# A helical minibinder against a bacterial DUF433 domain-containing protein

Target sequence: MRKVSIDQLEPGMVLERPILRGSTVFLGKGVVLGETAISRLRSMEIEHAFVEGSEEQPISRDEAMTLLDERFRNKEDDPLLKHIKNLVREHIAGLYD

Starting binder, 83 residues: HKIDAMMEANADAVTEKIKEAAKSPKALLDALDIVIGLIEDFFAEVEEVAEEEEEDAEEVEARVKRRLRKILKKRLKKVFNNN

In silico complex, binder last:
């Protein structure tokens, strides 16, 4: 999560905290900012927004493990492919540690 | 001989594909579709060669699979340890 001035917002950034207008939610957490939303934010009296810290959406450890299982669906009876899956699982887990 | 050369070529191709992608979970997951295809295509070729040489395809495939598994275990651990 990084704090970004309104002037530095670019299309594709994803909010990590909601932006409120008075007591109501103007833009919710997880919203991908477009040019229209950014233009509207600039007309408000806010100076910063909290967005994800990278341009690319990283996949979570849990999401990566789910995708790994799907890649090998119906192939786990093959001992060679299962062995490869297990080596890859160990390596992917290490990338998050 | 012929199957051994094919096995080494397959091991090289699989290893390189994984090495290219080893630093990113997304890249590695994308590469696995190709890797699975490489292995499946290789065993289809092994079956074809075994039939041409009038050998028992199941026995040949089992032997080759055990050898390829050992080769890939060593090579992939080296790739992953270097990254």
């Amino acid at each position: 999560m990084r704090k970004v001035s309104i002037d530095q917002l670019e299309p594709g950034m994803v909010l990590e905290r909601p932006i409120l207008r008075g007591s109501t939610v103007f833009l919710g957490k997880g919203v991908v900012l477009g040019e229209t939303a950014i233009s509207r934010l600039r007309s408000m009296e806010i100076e910063h927004a909290f967005v994800e810290g990278s341009e690319e959406q990283p996949i979570s450890r849990d999401e990566a493990m789910t995708l790994l299982d799907e890649r090998f669906r119906n192939k786990e009876d093959d001992p060679l492919l299962k062995h490869i899956k297990n080596l890859v699982r160990e390596h992917i887990a290490g990338l998050y540690d | 001989h012929k199957i051994d050369a094919m096995m080494e070529a397959n091991a090289d191709a699989v290893t390189e594909k994984i090495k290219e992608a080893a630093k990113s979970p997304k890249a590695l997951l994308d590469a696995l579709d190709i890797v699975i295809g490489l292995i499946e295509d290789f065993f289809a070729e092994v079956e074809e060669v075994a039939e041409e040489e009038e050998e028992d395809a199941e026995e040949v495939e089992a032997r080759v699979k055990r050898r390829l598994r050992k080769i890939l275990k060593k090579r992939l651990k080296k790739v992953f340890n270097n990254n």

The site lay on a helical surface of the target, a bacterial DUF433 domain-containing protein. Its hydrophobic residues, including Leu67, Leu68, Phe72, Leu80, Leu87, Val88 and Ile92, were bordered by polar ones such as Arg71, Lys75, Asp78, His83 and His91. The binder met this surface mainly with its second and third helices.

All structures and outcomes here were computed, and none was tested experimentally. Each mutant was made from, and compared with, the working design, meaning the best one up to that point.

## Ala22Ile/Asp33Ser

The binder's Ala22, in a loop, made a backbone hydrogen bond to target His91, while Asp33 in helix 2 formed a salt bridge with target Arg71. The pair of swaps was predicted to be neutral and was not kept. Ile22 retained the hydrogen bond and added packing against His91, but Ser33 hardly reached Arg71. The gain and loss may have cancelled.

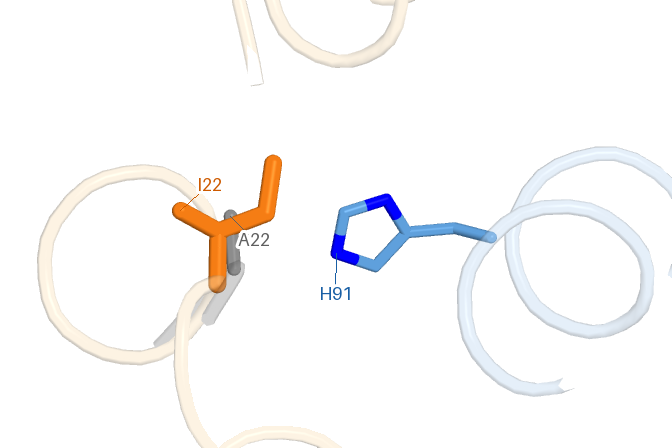
Ala22Ile beside target His91, with the old side chain in gray, the new one in orange and target residues in blue. In every panel, a dashed line is a polar contact in that particular model; the text counts only contacts that most of the models share.

## Leu29Glu/Lys73Ile

In helix 2, binder Leu29 lay against the target's Ala64, Leu67, Leu68 and Ile92, with a backbone hydrogen bond to Arg71. Lys73, in helix 3, rested on target His83. By the model, this mutant was less likely to bind, and it was dropped. Glu29 hydrogen-bonded to the backbone of target Leu68 but lost Ala64 and Ile92, while Ile73 added contact with target Leu87. Placing a carboxylate in a hydrophobic patch was a plausible cost.

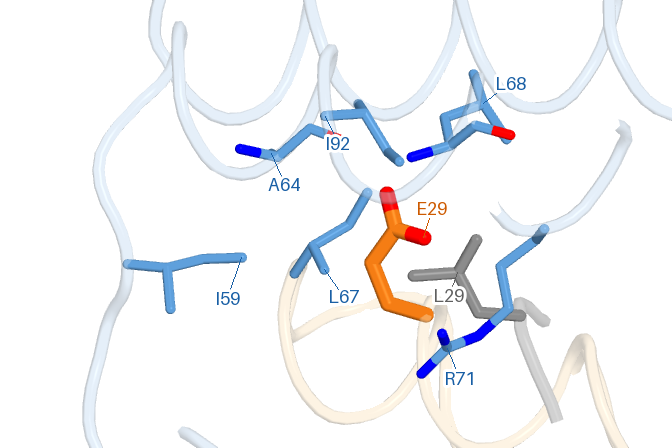
Leu29Glu among target Ala64, Leu67, Leu68, Arg71 and Ile92.

## Ala27Arg/Lys65Arg

Binder Ala27 in helix 2 had no stable partner. Lys65 in helix 3 touched target Leu80 and formed a salt bridge with Asp78. The swaps were predicted to be beneficial, and the mutant became the working design. Arg27 formed a salt bridge with target Glu56, while Arg65 kept the bridge to Asp78 and packed against Pro79. Arginine's long reach and broad charged group probably suited these acidic edges, though either swap could have supplied the gain.

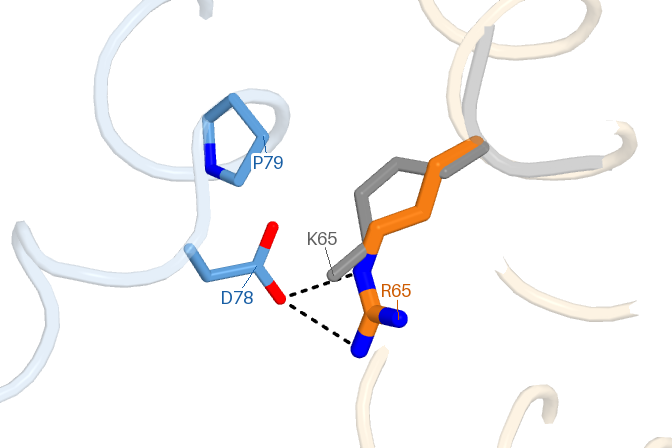
Lys65Arg next to target Asp78 and Pro79.

## Lys73Met/Leu76Asn

In helix 3, the binder's Lys73 and Leu76 lay against target His83 and Leu87, respectively. The model made this mutant far less likely to bind, so it was discarded. Both new residues kept those partners, although the bridge from binder Arg27 to target Glu56 disappeared. The contacts explained little of so large a drop, but asparagine is a polar neighbor for a leucine and a poor helix former.

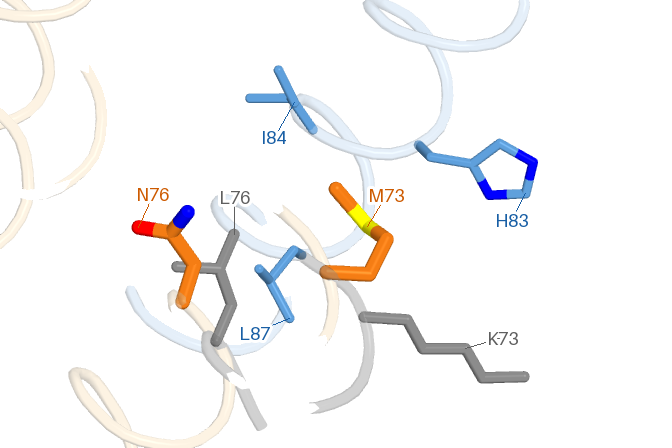
Lys73Met and Leu76Asn facing target His83, Ile84 and Leu87.

## Leu29Trp/Phe43Tyr

Binder Leu29 occupied the patch around target Leu67 and Leu68, and Phe43, further along helix 2, contacted target Leu80. The prediction was strongly deleterious, and neither swap was retained. Trp29 kept the patch but lost the backbone hydrogen bond to target Arg71, and Tyr43 left Leu80 to hydrogen-bond with target Asp78. Binder Ala22 and Pro25 also lost contacts, suggesting that the bulky indole displaced that end of the helix.

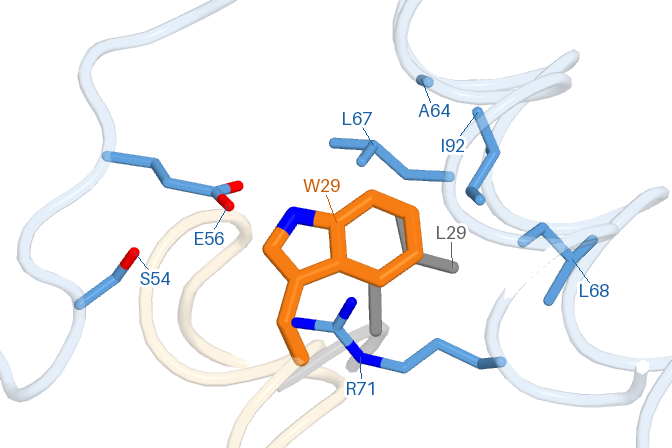
Leu29Trp with target Ala64, Leu67, Leu68, Arg71 and Ile92.

## Leu68Glu/Phe80Tyr

The binder's Leu68 packed against the target's Leu80, and the binder's Phe80 against target Leu87, Val88 and His91. These helix 3 swaps were predicted to be highly deleterious and were rejected. Glu68 still touched Leu80, now setting a charge against a hydrocarbon side chain, while Tyr80 retained only His91. Both probably degraded hydrophobic packing.

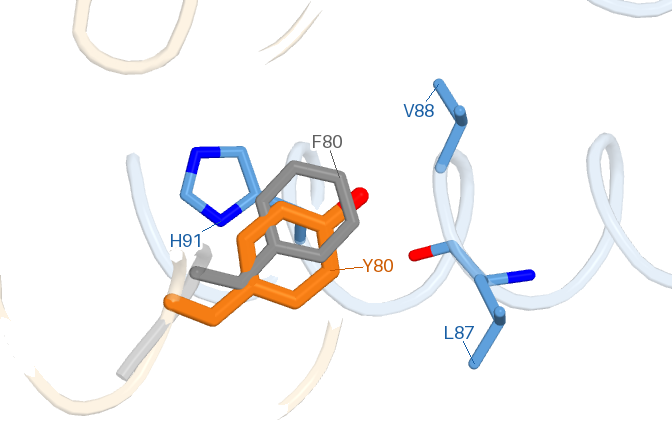
Phe80Tyr near target Leu87, Val88 and His91.

## Leu29Phe/Leu76Ala

Binder Leu29 sat in its hydrophobic patch, and Leu76 covered target Leu87. Binding was much less likely for this mutant, by the model, and the working design stood. Phe29 kept the patch, but Ala76 scarcely reached Leu87, and the salt bridges from binder Arg27 and Asp30 to target Glu56 and Arg71 were lost. One side chain may have been too large and the other too small.

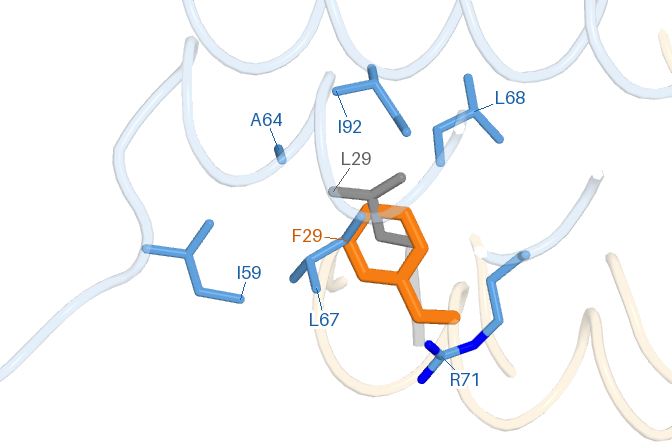
Leu29Phe amid target Ala64, Leu67, Leu68, Arg71 and Ile92.

## Asp30Pro/Lys73His

Binder Asp30, early in helix 2, formed a salt bridge with target Arg71, and Lys73 leaned on target His83. The model judged the mutant more likely to bind, and it replaced the working design. Pro30 only grazed Arg71, but binder Asp33 packed against that arginine. His73 and binder Arg69 both hydrogen-bonded to His83, and binder Lys77 gained a salt bridge with target Glu90. These polar contacts may have outweighed the losses, which included Arg27's bridge to target Glu56, although the two swaps were never separated.

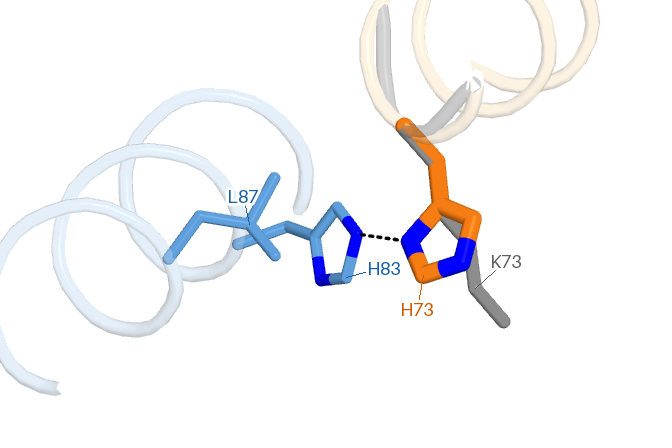
Lys73His alongside target His83 and Leu87.

## Leu76Tyr/Phe80Tyr

Binder Leu76 and Phe80 shared target Leu87, with Phe80 also reaching Val88 and His91. Introducing two tyrosines was predicted to be deleterious, and they were not adopted. Tyr76 spread across all three target residues and hydrogen-bonded to His91. Tyr80 shifted toward target Gly94 and the backbone of Glu90, and binder Leu28 lost Val88. The new hydrogen bonds apparently did not repay the disturbed packing.

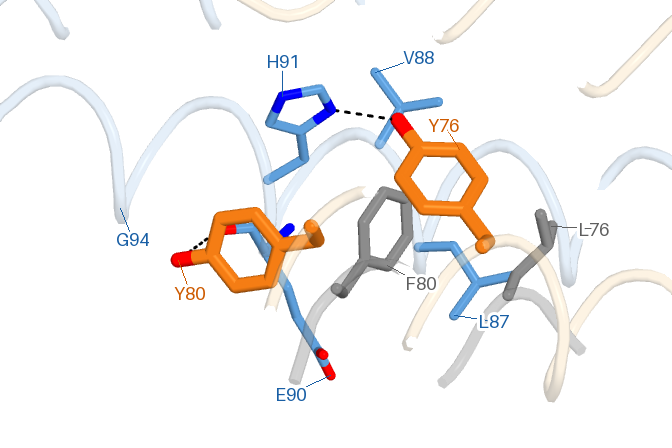
Leu76Tyr and Phe80Tyr with target Leu87, Val88, Glu90, His91 and Gly94.

## Ile36Phe/Leu72Glu

In helix 2, binder Ile36 contacted target Phe72, Lys75 and Leu81. The binder's Leu72, in helix 3, only brushed target Leu80, Ile84 and Leu87. This mutant was less likely to bind, by the model, and was set aside. Phe36 extended to target Arg71, while binder Asp33 lost its packing there and Arg69 lost its hydrogen bond to target His83. Crowding by the ring, or the charge of Glu72 near hydrophobic residues, could have been responsible.

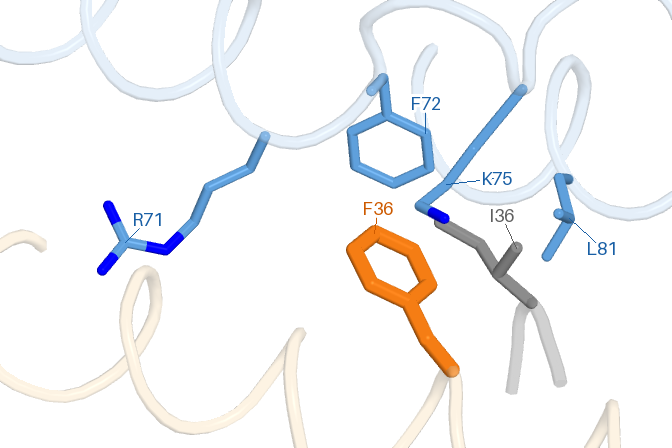
Ile36Phe against target Arg71, Phe72, Lys75 and Leu81.

## Pro25Phe/Pro30Ala

Near the start of helix 2, binder Pro25 packed against target Leu95 and Tyr96, while Pro30 had marginal contact with target Arg71. The predicted effect was deleterious, so both prolines stayed. Ala30 made no lasting contact. Phe25 turned toward target Ile59, Ala64, Leu67 and Ile92, and binder Leu29 lost Ala64, Leu68 and its hydrogen bond to Arg71. The ring seemed to compete with Leu29 for the same patch.

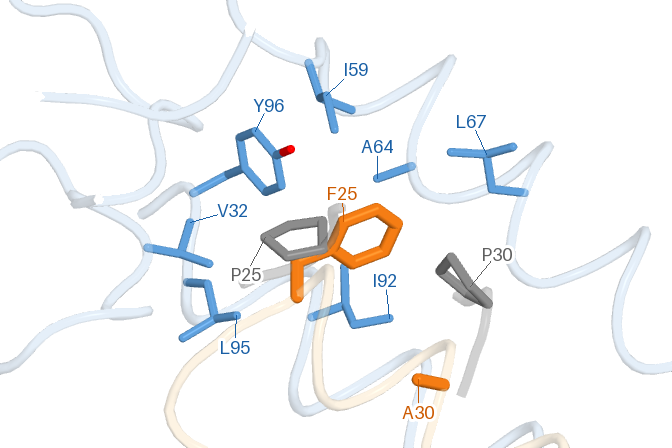
Pro25Phe and Pro30Ala, with target Ile59, Ala64, Leu67, Ile92, Leu95 and Tyr96.

## Lys23Ser/Asn83Gln

The binder's loop residue Lys23 and terminal Asn83 made only glancing contact with target Leu95 and His91, respectively. The model rated these swaps beneficial, and both were carried forward. Ser23 remained peripheral, whereas Gln83 packed against His91. Glutamine's extra methylene probably supplied the reach, though a contribution from Ser23 could not be excluded.

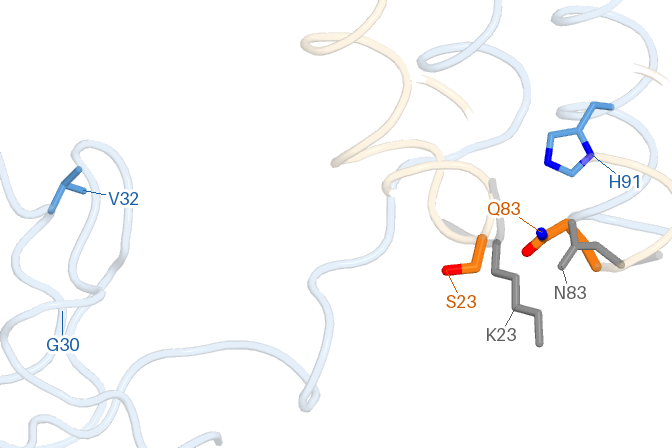
Lys23Ser and Asn83Gln, with target Gly30, Val32 and His91.

## Leu68Val/Gln83Asn

Binder Leu68 touched target Leu80, and Gln83 rested on target His91. Shortening both made the mutant less likely to bind, by the model, and it was abandoned. Val68 still reached Leu80, but Asn83 largely withdrew from His91. This fitted a role for glutamine's length, although valine's weaker helix propensity may also have mattered.

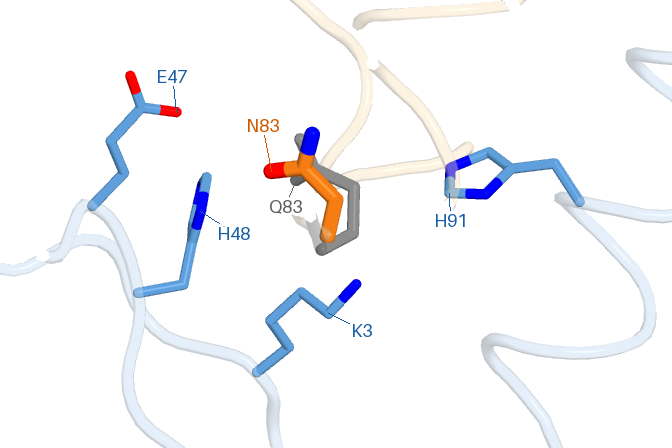
Gln83Asn with target Lys3, Glu47, His48 and His91.

## Glu58Asp/Arg69Lys

In helix 3, binder Glu58 had no persistent target contact, while Arg69 packed against target Leu80 and His83 and hydrogen-bonded to the latter. The prediction was essentially unchanged, and so was the working design. Asp58 stayed off the interface, and Lys69 kept the packing without the hydrogen bond, suggesting that this bond was dispensable.

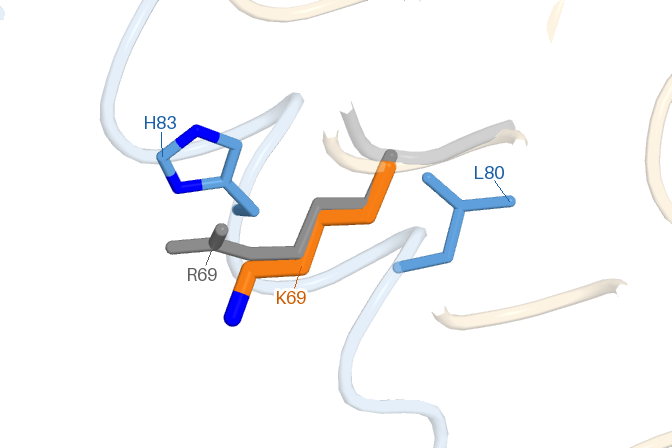
Arg69Lys beside target Leu80 and His83.

## Lys26Thr/Leu76Ile

Binder Lys26 in helix 2 lay along target Gln57 and Ile59, and Leu76 met target Leu87. This combination was predicted to be neutral and was not taken up. Thr26 nearly lost both partners, while Ile76 kept Leu87. An aliphatic side chain of leucine's size appeared to suffice at position 76.

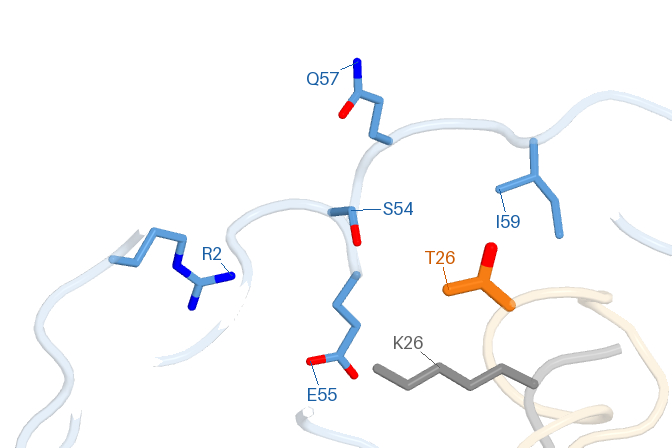
Lys26Thr near target Glu55, Gln57 and Ile59.

## Lys26Thr/Arg69Lys

Binder Lys26 contacted target Gln57 and Ile59, and Arg69 engaged target Leu80 and His83. By the model, the mutant was about as likely to bind as the working design, which was retained. Thr26 touched only Ile59, and Lys69 again packed without hydrogen-bonding. Both positions seemed tolerant of these swaps.

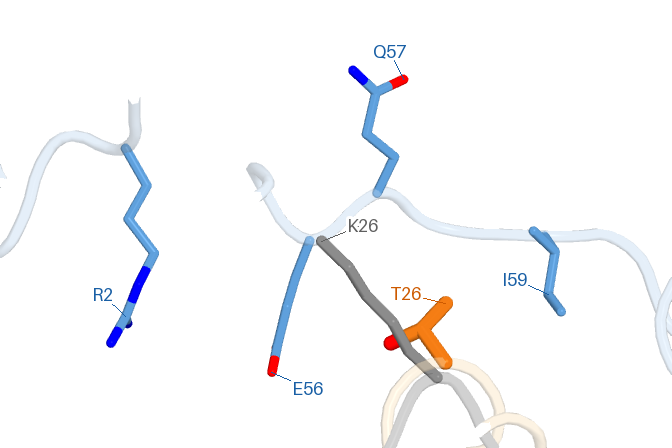
Lys26Thr by target Glu56, Gln57 and Ile59.

## The resulting design

The best design overall carried Lys23Ser/Ala27Arg/Asp30Pro/Lys65Arg/Lys73His/Asn83Gln. It had a confidently predicted interface and was, by the model, far more likely to bind than the starting binder.

Final sequence: HKIDAMMEANADAVTEKIKEAASSPKRLLPALDIVIGLIEDFFAEVEEVAEEEEEDAEEVEARVRRRLRKILHKRLKKVFNNQ

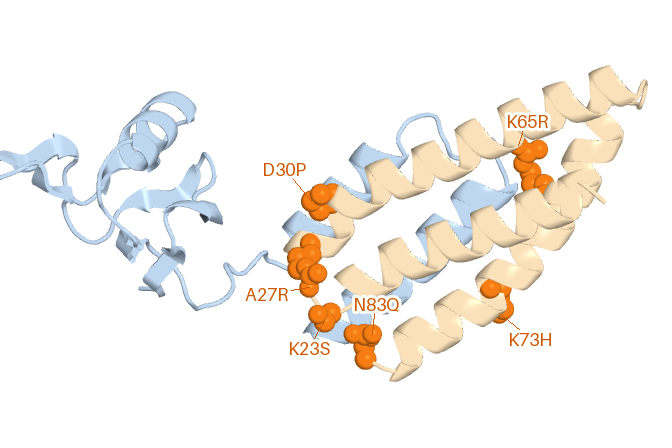
The final complex, with the target in pale blue, the binder in pale orange and side chains that differ from the start as orange spheres.

## What the target wanted from a binder

The predictions favored a conserved hydrophobic center. On binder helix 2, Pro25, Leu28, Leu29, Leu32, Ile36, Ile39 and Phe43 covered the target's nonpolar surface. On helix 3, binder Leu68 met target Leu80, while Leu76 and Phe80 met target Leu87. Because swaps came in pairs, individual preferences remained inferences, but they pointed to leucine at 29 and 68, leucine or isoleucine at 76, and phenylalanine at 80.

The predicted gains came with changes around the rim. They included binder Arg65 by target Asp78, His73 hydrogen-bonding to target His83, and Gln83 reaching target His91. Binder Asp33, Glu40 and Lys77 supplied complementary charges for target Arg71, Lys75 and Glu90.

The model disfavored mutants with glutamate at binder positions 29, 68 or 72, aromatic rings at 25, 29, 36 or 76, a small or polar residue at 76, or tyrosine at 43 or 80. Extra contacts did not rescue them, so the predictions favored preserving the hydrophobic fit and refining its polar border.